Side-chain substitutions at the interface of a minibinder with RsfS

The starting design is a helical minibinder of 77 residues that rests its first helix, the following loop and its third helix against the ribosomal silencing factor RsfS from Clostridia. All structures and outcomes described here are computed predictions rather than measurements, and real binding may differ.

Target sequence: MEINHEKATILANDIQKALDDKKGIDISIISVGRQTVLADYFVLANGTSSTHIKALTDEVEKQLNEKHGILPSRVEGISGRNWVLMDYGSVVVHIFTKEARDFYKLDRLWAESGISHIKTNEQEA

Starting binder sequence: SLENKIDALNFALKIPKDMSLKDARKYYEIQRNIVYAMDEDDDDDDDDDEEMIEDMKSIMKWALSKFESYVEKLEAQ

This is the structural model for those sequences.
């Protein structure tokens, strides 16, 4: 089964909607398919507590199963709930506490890789 | 030591595309060794970071496993 880019985009958007429906915070879709073999997109969101992160996780599972009949192939981090990963193949969902997101800095990692002008630093002077 | 773990995580998540099979195997060995080294740091601290480090280890093992599947696909070609 081959990953279809259009299908991955639809899935990423549906995940964003599910996270938004449950009040996910700072929801971002990052196109990573040119930089890593792991996925075409990462979808990131914050929850405010481990309970909220569980609710976000459950809503993504619910909506994707109802709409597409799919389940994540793996879910990691569910016991600790500081960083939950849901692997949908071409799209991988990352749900963090704000503390964990700031700690791991995943948003910055992909932005820096896609933009080389950080070396110039002119705008900080 | 936490910054070294974050650097290792970043390395584990950015697995380059278009590697030859030989290079992909080398990259996998390096990544696997990094994951194993994370287990050696378990007695470094006992503070609040333990849950975050355990989550990070789980993510790195996920990335390693998914990369192994990628290498297997390259081997099948």

The binder's first helix lies along a hydrophobic surface that includes target Phe103, Tyr104 and Leu109, and its loop runs beside target Gln35 to Leu38. The third helix crosses the target's strands, where binder Trp62 packs among target Leu38, Arg74, Leu85 and Val92 and hydrogen-bonds to target Asp87. Each round modifies the incumbent, the best design so far.

Round 1 combines Glu51→Arg and Met52→Leu in the third helix. Glu51 grazes target Asn82, while Met52 lies against target Glu99, Ala100 and Phe103. The pair is a predicted gain for binding and is carried forward. Both new residues pack against Asn82, and Leu52 exchanges Glu99 for packing on target Tyr104. A closer fit may be responsible, although neither substitution is tested alone.

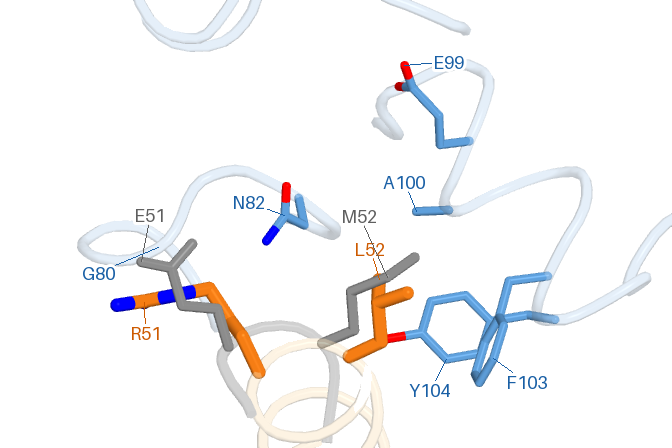
Glu51→Arg and Met52→Leu near target Asn82, Phe103 and Tyr104, with old side chains in gray, new ones in orange and target residues in blue. Dashes in these pictures mark polar contacts in a single prediction; only those that persist from model to model count as bonds in the text.

Round 2 makes Ile15→Leu in the loop, where isoleucine packs against target Val37 and Leu38 and its backbone hydrogen-bonds to target Thr36 and Val37. We would expect this variant to bind more weakly than the incumbent. Leucine keeps the backbone bonds but loses the Val37 packing, and binder Leu13 and Lys14 lose hydrogen bonds. The β-branched isoleucine may help hold the loop in an extended shape.

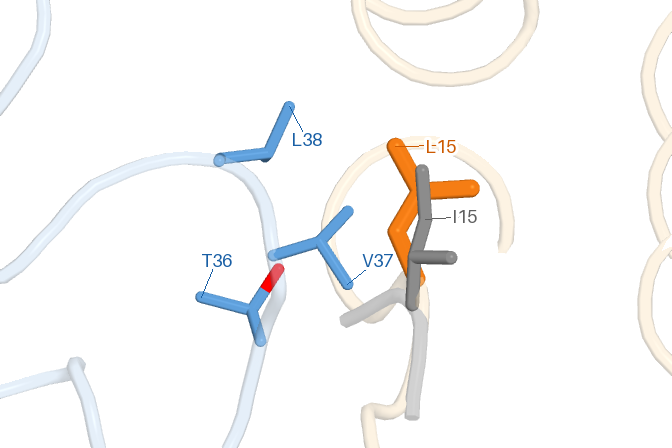
Ile15→Leu beside target Thr36, Val37 and Leu38.

Round 3 introduces Leu13→Ser at the end of the first helix, where leucine contacts target Leu109 and bonds through its backbone to target Thr36. According to the model, this likely diminishes binding greatly. The binder can no longer be placed reliably, so its new contacts are unknown. A small polar side chain plausibly removes a hydrophobic anchor.

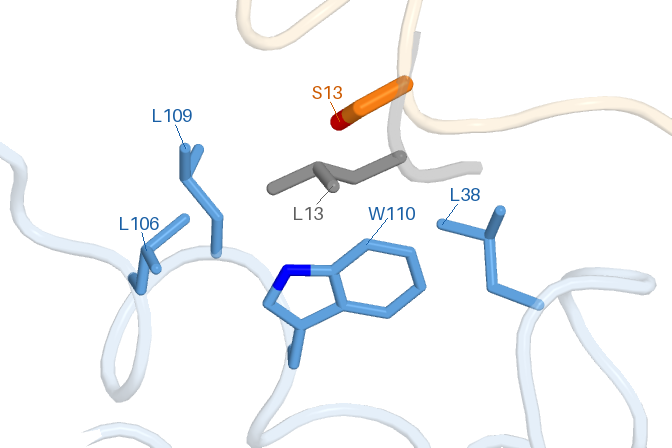
Leu13→Ser with target Leu38, Leu106, Leu109 and Trp110.

Round 4 pairs Asn10→Asp, at a first-helix contact with target Leu109, and Ile15→Tyr, at the loop contact with target Val37 and Leu38. The result is a computed loss for binding. Asp10 still touches Leu109, but Tyr15 gives up the Val37 packing and neighbouring hydrogen bonds disappear. The resemblance to round 2 suggests a loop effect, though the new charge could also contribute.

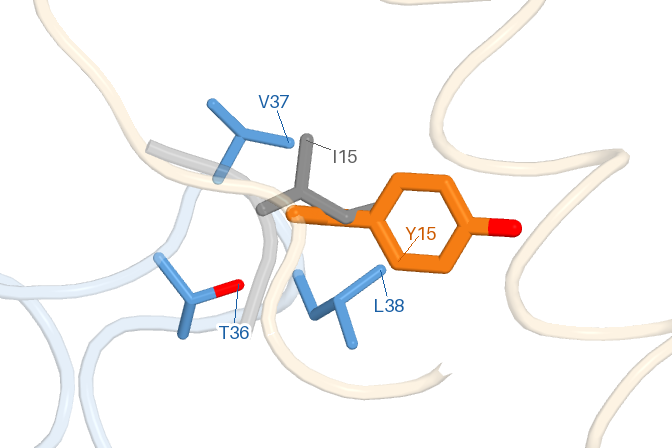
Ile15→Tyr beside target Thr36, Val37 and Leu38.

Round 5 tests Leu52→Tyr, where leucine sits among target Asn82, Ala100, Phe103 and Tyr104. Binding is expected to be on par with that of the incumbent, which is retained. Tyrosine keeps the same partners and the bond from its backbone to Tyr104, suggesting room for a ring but no benefit from one.

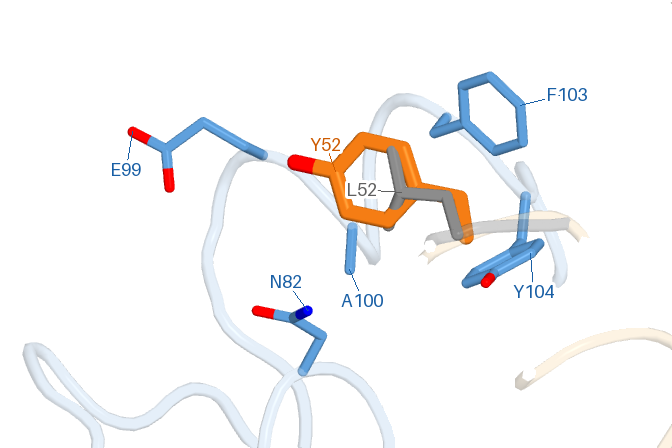
Leu52→Tyr among target Asn82, Ala100, Phe103 and Tyr104.

Round 6 makes Ser65→Tyr and Lys66→Glu in the third helix. Ser65 only brushes target Arg74, whereas Lys66 forms a salt bridge with target Asp87 and hydrogen-bonds to the target backbone at Leu38 and Gly89. The model indicates that the pair likely weakens binding severely. Tyr65 remains marginal, while Glu66 loses those polar interactions and brings a negative charge close to Asp87. Charge reversal is the probable cause, although it is not isolated.

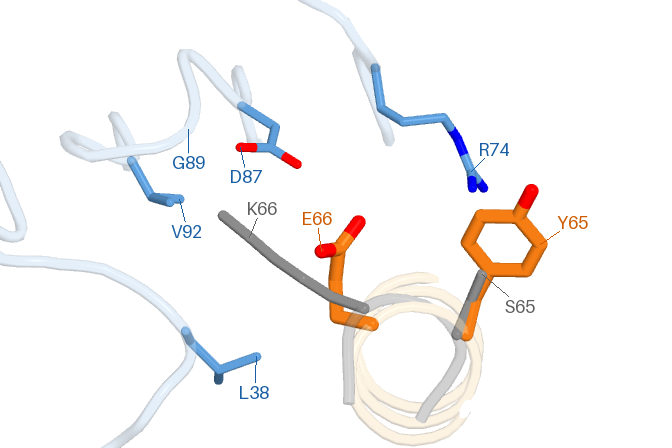
Ser65→Tyr and Lys66→Glu near target Leu38, Arg74, Asp87 and Gly89.

Round 7 examines Lys14→Tyr in the loop. The lysine lies against target Leu109 and Trp110 and hydrogen-bonds to target Gln35 and the Leu109 backbone. The substitution is a predicted loss. Tyrosine packs against Gln35 and Trp110 but forms neither bond and no longer touches Leu109, perhaps because its rigid ring fits this surface poorly.

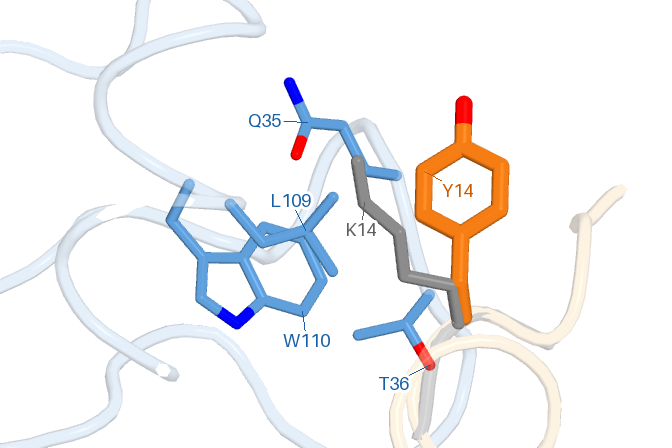
Lys14→Tyr with target Gln35, Leu109 and Trp110.

Round 8 tries Ile15→Met at the contact with target Val37 and Leu38. We would expect weaker binding than the incumbent's. Despite some new contacts elsewhere in the loop, methionine loses the Val37 packing, as leucine and tyrosine do. Shape therefore seems to matter here beyond hydrophobicity alone.

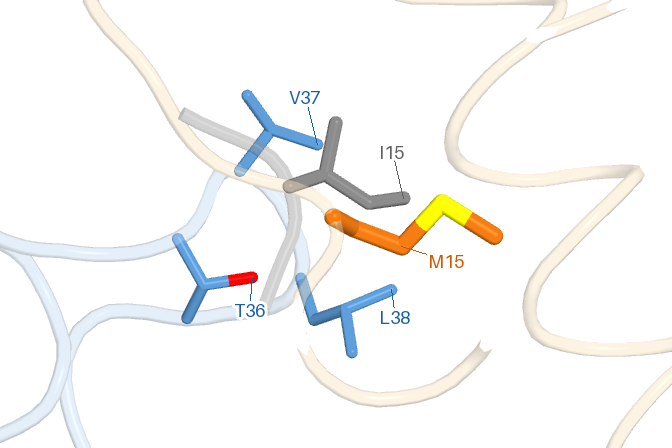
Ile15→Met beside target Thr36, Val37 and Leu38.

Round 9 joins Lys17→Arg in the loop with Ser58→Ala in the third helix. Lys17 hydrogen-bonds to the backbone of target Gly33, and Ser58 to target Glu76. In the model the pair likely has no net effect on binding, and it is not adopted. Arg17 adds a salt bridge with target Asp40 and a bond to the backbone of target Thr36, while Ala58 loses the Glu76 bond. These changes may cancel, or each may matter little.

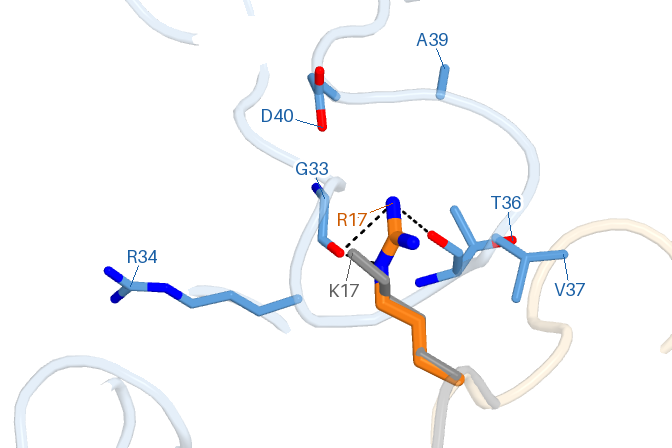
Lys17→Arg near target Gly33, Thr36, Val37 and Asp40.

Round 10 introduces Asp55→Tyr at a third-helix position in faint contact with target Asn82, Trp83 and Tyr104. This is a modelled loss for binding. The ring reaches target Trp83, Phe96 and Leu106, but binder Leu52 parts from target Ala100 and binder Lys14 loses its bond to target Gln35. The added bulk may shift how the binder sits.

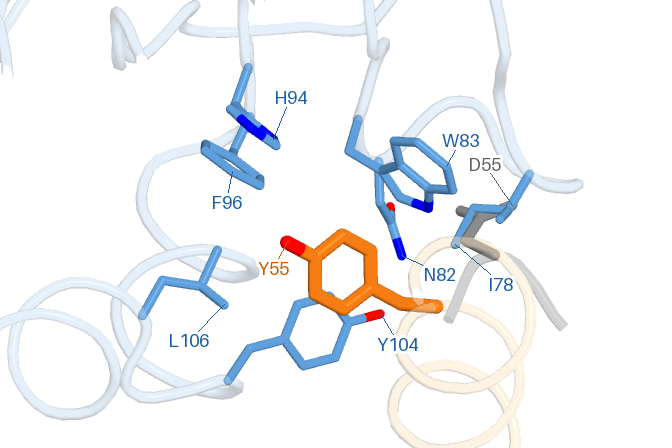
Asp55→Tyr among target Asn82, Trp83, Phe96, Tyr104 and Leu106.

Round 11 combines Leu52→Ile with Ala63→Leu. Leu52 contacts target Asn82, Ala100, Phe103 and Tyr104, while Ala63, further along the helix, just reaches target Leu38. Binding is expected to be far weaker than the incumbent's. Ile52 loses Asn82 and Ala100, and although Leu63 packs against Leu38, binder Lys66 loses its hydrogen bond to that residue. Either β-branching within the helix or crowding near Lys66 could be responsible.

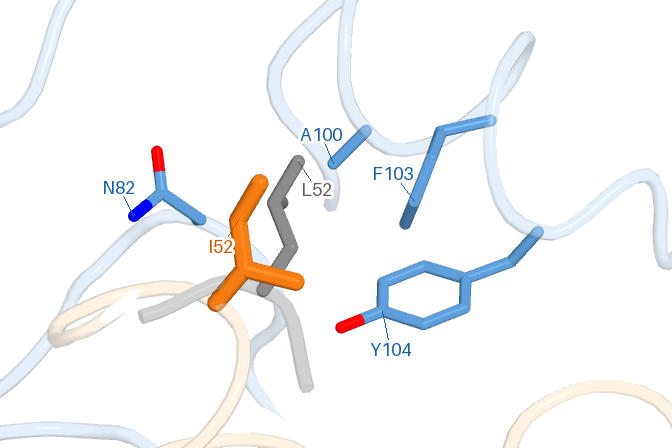
Leu52→Ile among target Asn82, Ala100, Phe103 and Tyr104.

Round 12 makes Ile59→Arg, where the third helix rests on target Trp83 and Leu85. According to the model, this likely enhances binding, and the variant becomes the incumbent. Arginine keeps both contacts, reaches target Glu76 and hydrogen-bonds to the Trp83 backbone, although binder Lys14 and Ser58 lose hydrogen bonds. Its aliphatic stem apparently stands in for isoleucine while its charged tip suits the polar surroundings.

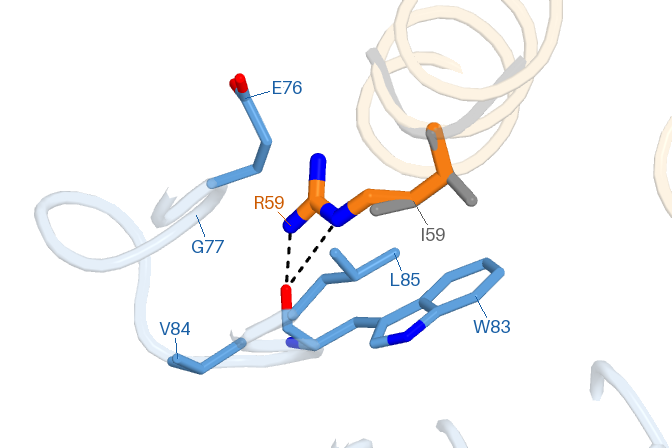
Ile59→Arg with target Glu76, Trp83 and Leu85.

Round 13 pairs Asn10→Tyr with Lys17→Arg. Asn10 touches target Leu109, and Lys17 lies along target Thr36 and Val37 while bonding to the backbone of target Gly33. The pair is a predicted gain, and both substitutions are kept. Tyr10 adds a hydrogen bond to the backbone of target Tyr104, and Arg17 again engages target Asp40 and the Thr36 backbone. Round 9 hints that arginine may not suffice, but its different context leaves the credit unresolved.

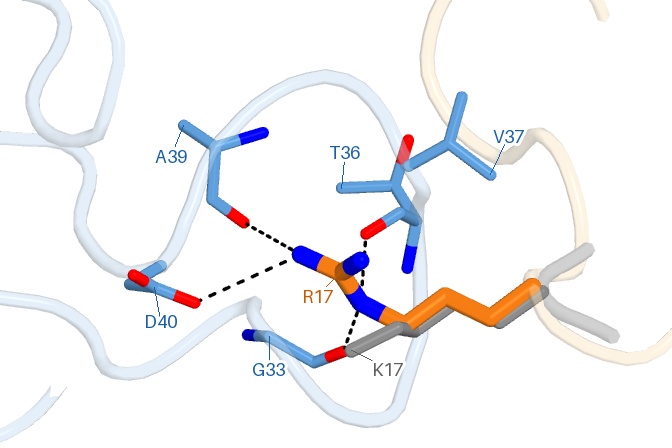
Lys17→Arg near target Gly33, Thr36, Val37 and Asp40.

Round 14 tests Asn4→Glu with Lys14→Val. Asn4, in the first helix, has no persistent target contact, while Lys14 now packs against target Gln35, Leu109 and Trp110 and bonds to Gln35. We would expect binding to fall below the incumbent's. Valine preserves the packing without the hydrogen bond, and Glu4 stays off the interface. The lost bond is the visible change, but it need not be the cause.

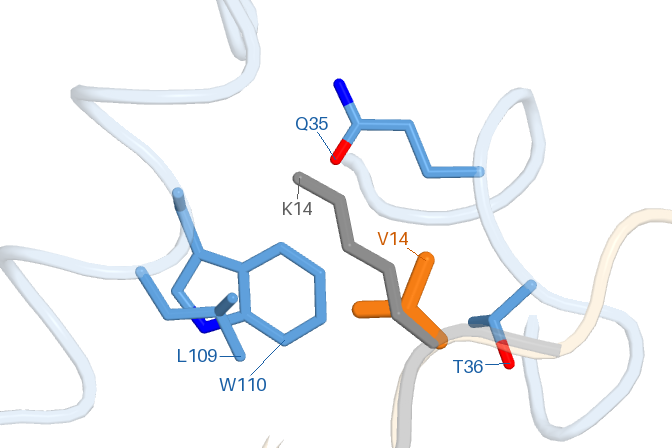
Lys14→Val with target Gln35, Leu109 and Trp110.

Round 15 repeats Lys14→Val, this time with Ile6→Val at a first-helix contact with target Phe103. The model suggests that binding is likely unchanged, and the incumbent stands. Val6 still reaches Phe103, and Val14 retains target Leu109 and Trp110. The lysine's hydrogen bond thus appears dispensable here, where the hydrophobic contacts survive.

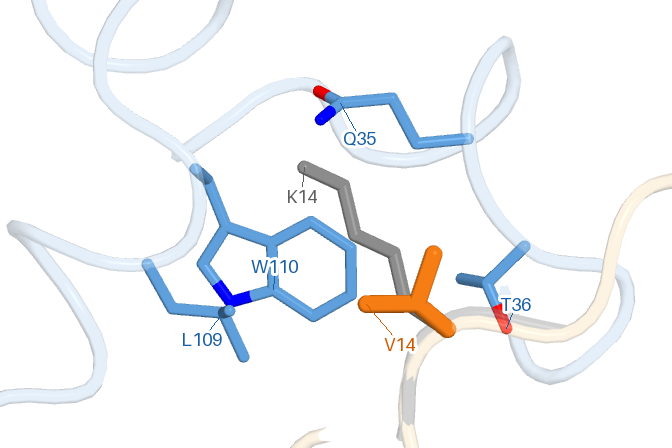
Lys14→Val beside target Gln35, Thr36, Leu109 and Trp110.

Round 16 makes Arg59→Val, replacing a side chain that spans target Glu76, Trp83 and Leu85. The substitution is computed to be binding-neutral, so arginine stays. Valine keeps the packing on Trp83 and Leu85 but loses Glu76 and the bond to the Trp83 backbone. Those extra contacts are apparently inessential in this background, and they do not fully explain round 12.

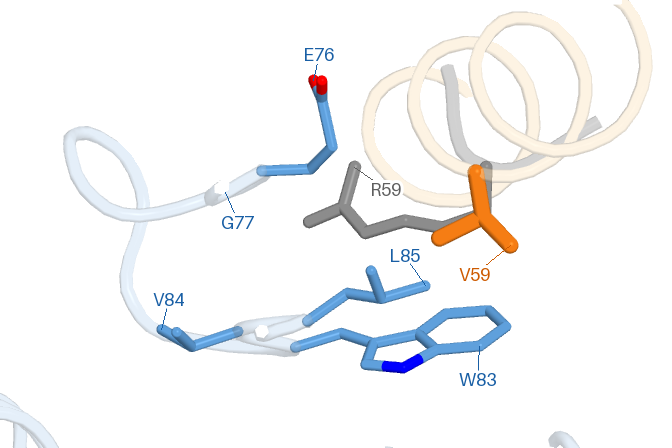
Arg59→Val with target Glu76, Trp83 and Leu85.

Round 17 introduces Asp23→Glu in the second helix, away from the interface. Expected binding matches that of the incumbent, which is retained. Glutamate also makes no lasting contact with the target, and it preserves the charge, which probably accounts for the result.

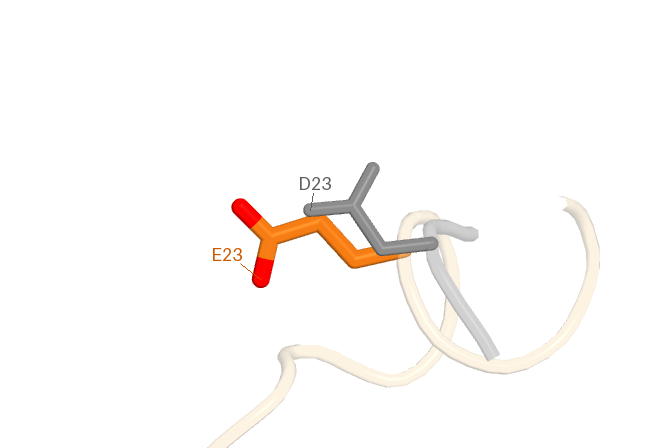
Asp23→Glu, with no target residue near enough to be drawn.

Round 18 combines Leu13→Val and Leu52→Ile. Leu13 now packs against target Leu106, Leu109 and Trp110, and Leu52 against target Ala100, Phe103 and Tyr104. In the model the pair likely diminishes binding. Val13 only skims its neighbours and loses its backbone bond to target Thr36, Ile52 packs against Phe103 alone, and binder Arg17 loses its salt bridge. Both sites seem to need more reach than these β-branched residues offer, though their effects cannot be separated.

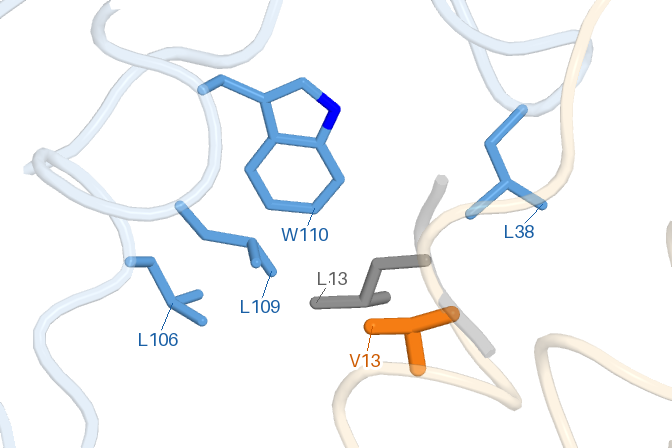
Leu13→Val with target Leu38, Leu106, Leu109 and Trp110.

Round 19 couples Lys14→Val, at the contact with target Gln35, Leu109 and Trp110, to Glu68→Lys, at a third-helix position clear of the target. The pair is predicted to be binding-neutral and is not adopted. Val14 maintains the packing and Lys68 finds no steady partner. With valine tolerated here and in round 15, the loss in round 14 may involve Asn4→Glu, though the contacts do not explain how.

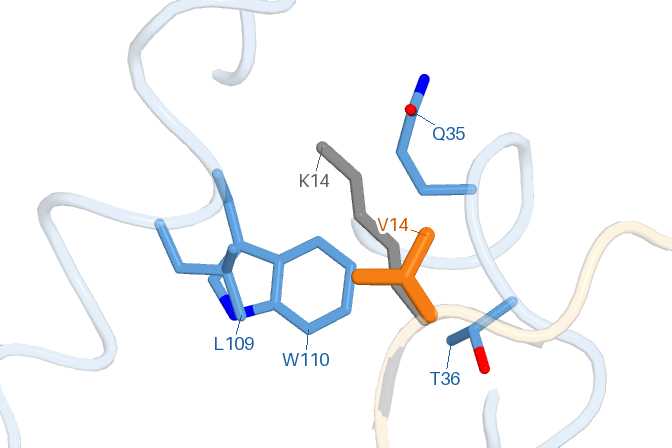
Lys14→Val near target Gln35, Leu109 and Trp110.

The best design overall is the incumbent from round 13, which carries Asn10→Tyr, Lys17→Arg, Glu51→Arg, Met52→Leu and Ile59→Arg. Its interface is modelled with confidence, and it is predicted to bind far better than the starting design.

Final binder sequence: SLENKIDALYFALKIPRDMSLKDARKYYEIQRNIVYAMDEDDDDDDDDDERLIEDMKSRMKWALSKFESYVEKLEAQ

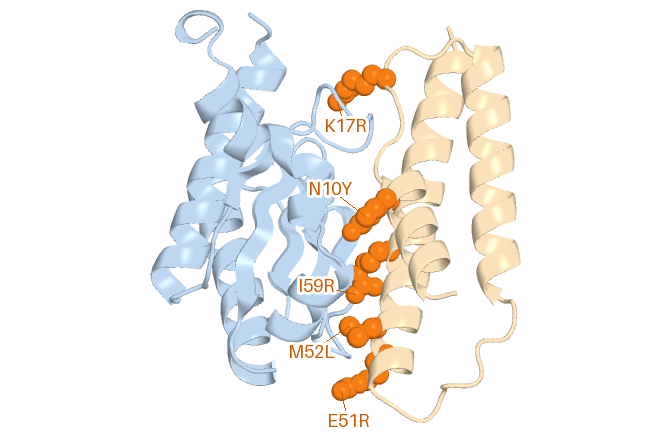
The final complex, with the target in pale blue, the binder in pale orange and side chains that differ from the start as orange spheres.

The predictions favor a binder that covers the target's hydrophobic surface from Phe103 to Trp110 with side chains of sufficient reach: leucine at binder position 13, and leucine or tyrosine at 52. In the binder's loop they favor isoleucine at 15 against target Val37, and accept lysine or valine at 14 against target Leu109 and Trp110. Over the target's strands, binder position 59 should cover target Trp83 and Leu85, with arginine preferred to isoleucine and valine comparable to arginine in the later background. Binder Lys66 supplies a positive charge beside target Asp87, next to the extensive but untested contacts of binder Trp62. Binder Tyr10 and Arg17, favored as a pair, add hydrogen bonds to the target backbone and a salt bridge with target Asp40.

The predictions disfavor serine at binder position 13, tyrosine at 14 or 55, and every replacement tried for Ile15. On the evidence of paired substitutions, they also argue against an acid at 66, valine at 13, isoleucine at 52 and added bulk at 63. New contacts are not enough in themselves, and are best sought where they leave the existing hydrophobic packing intact.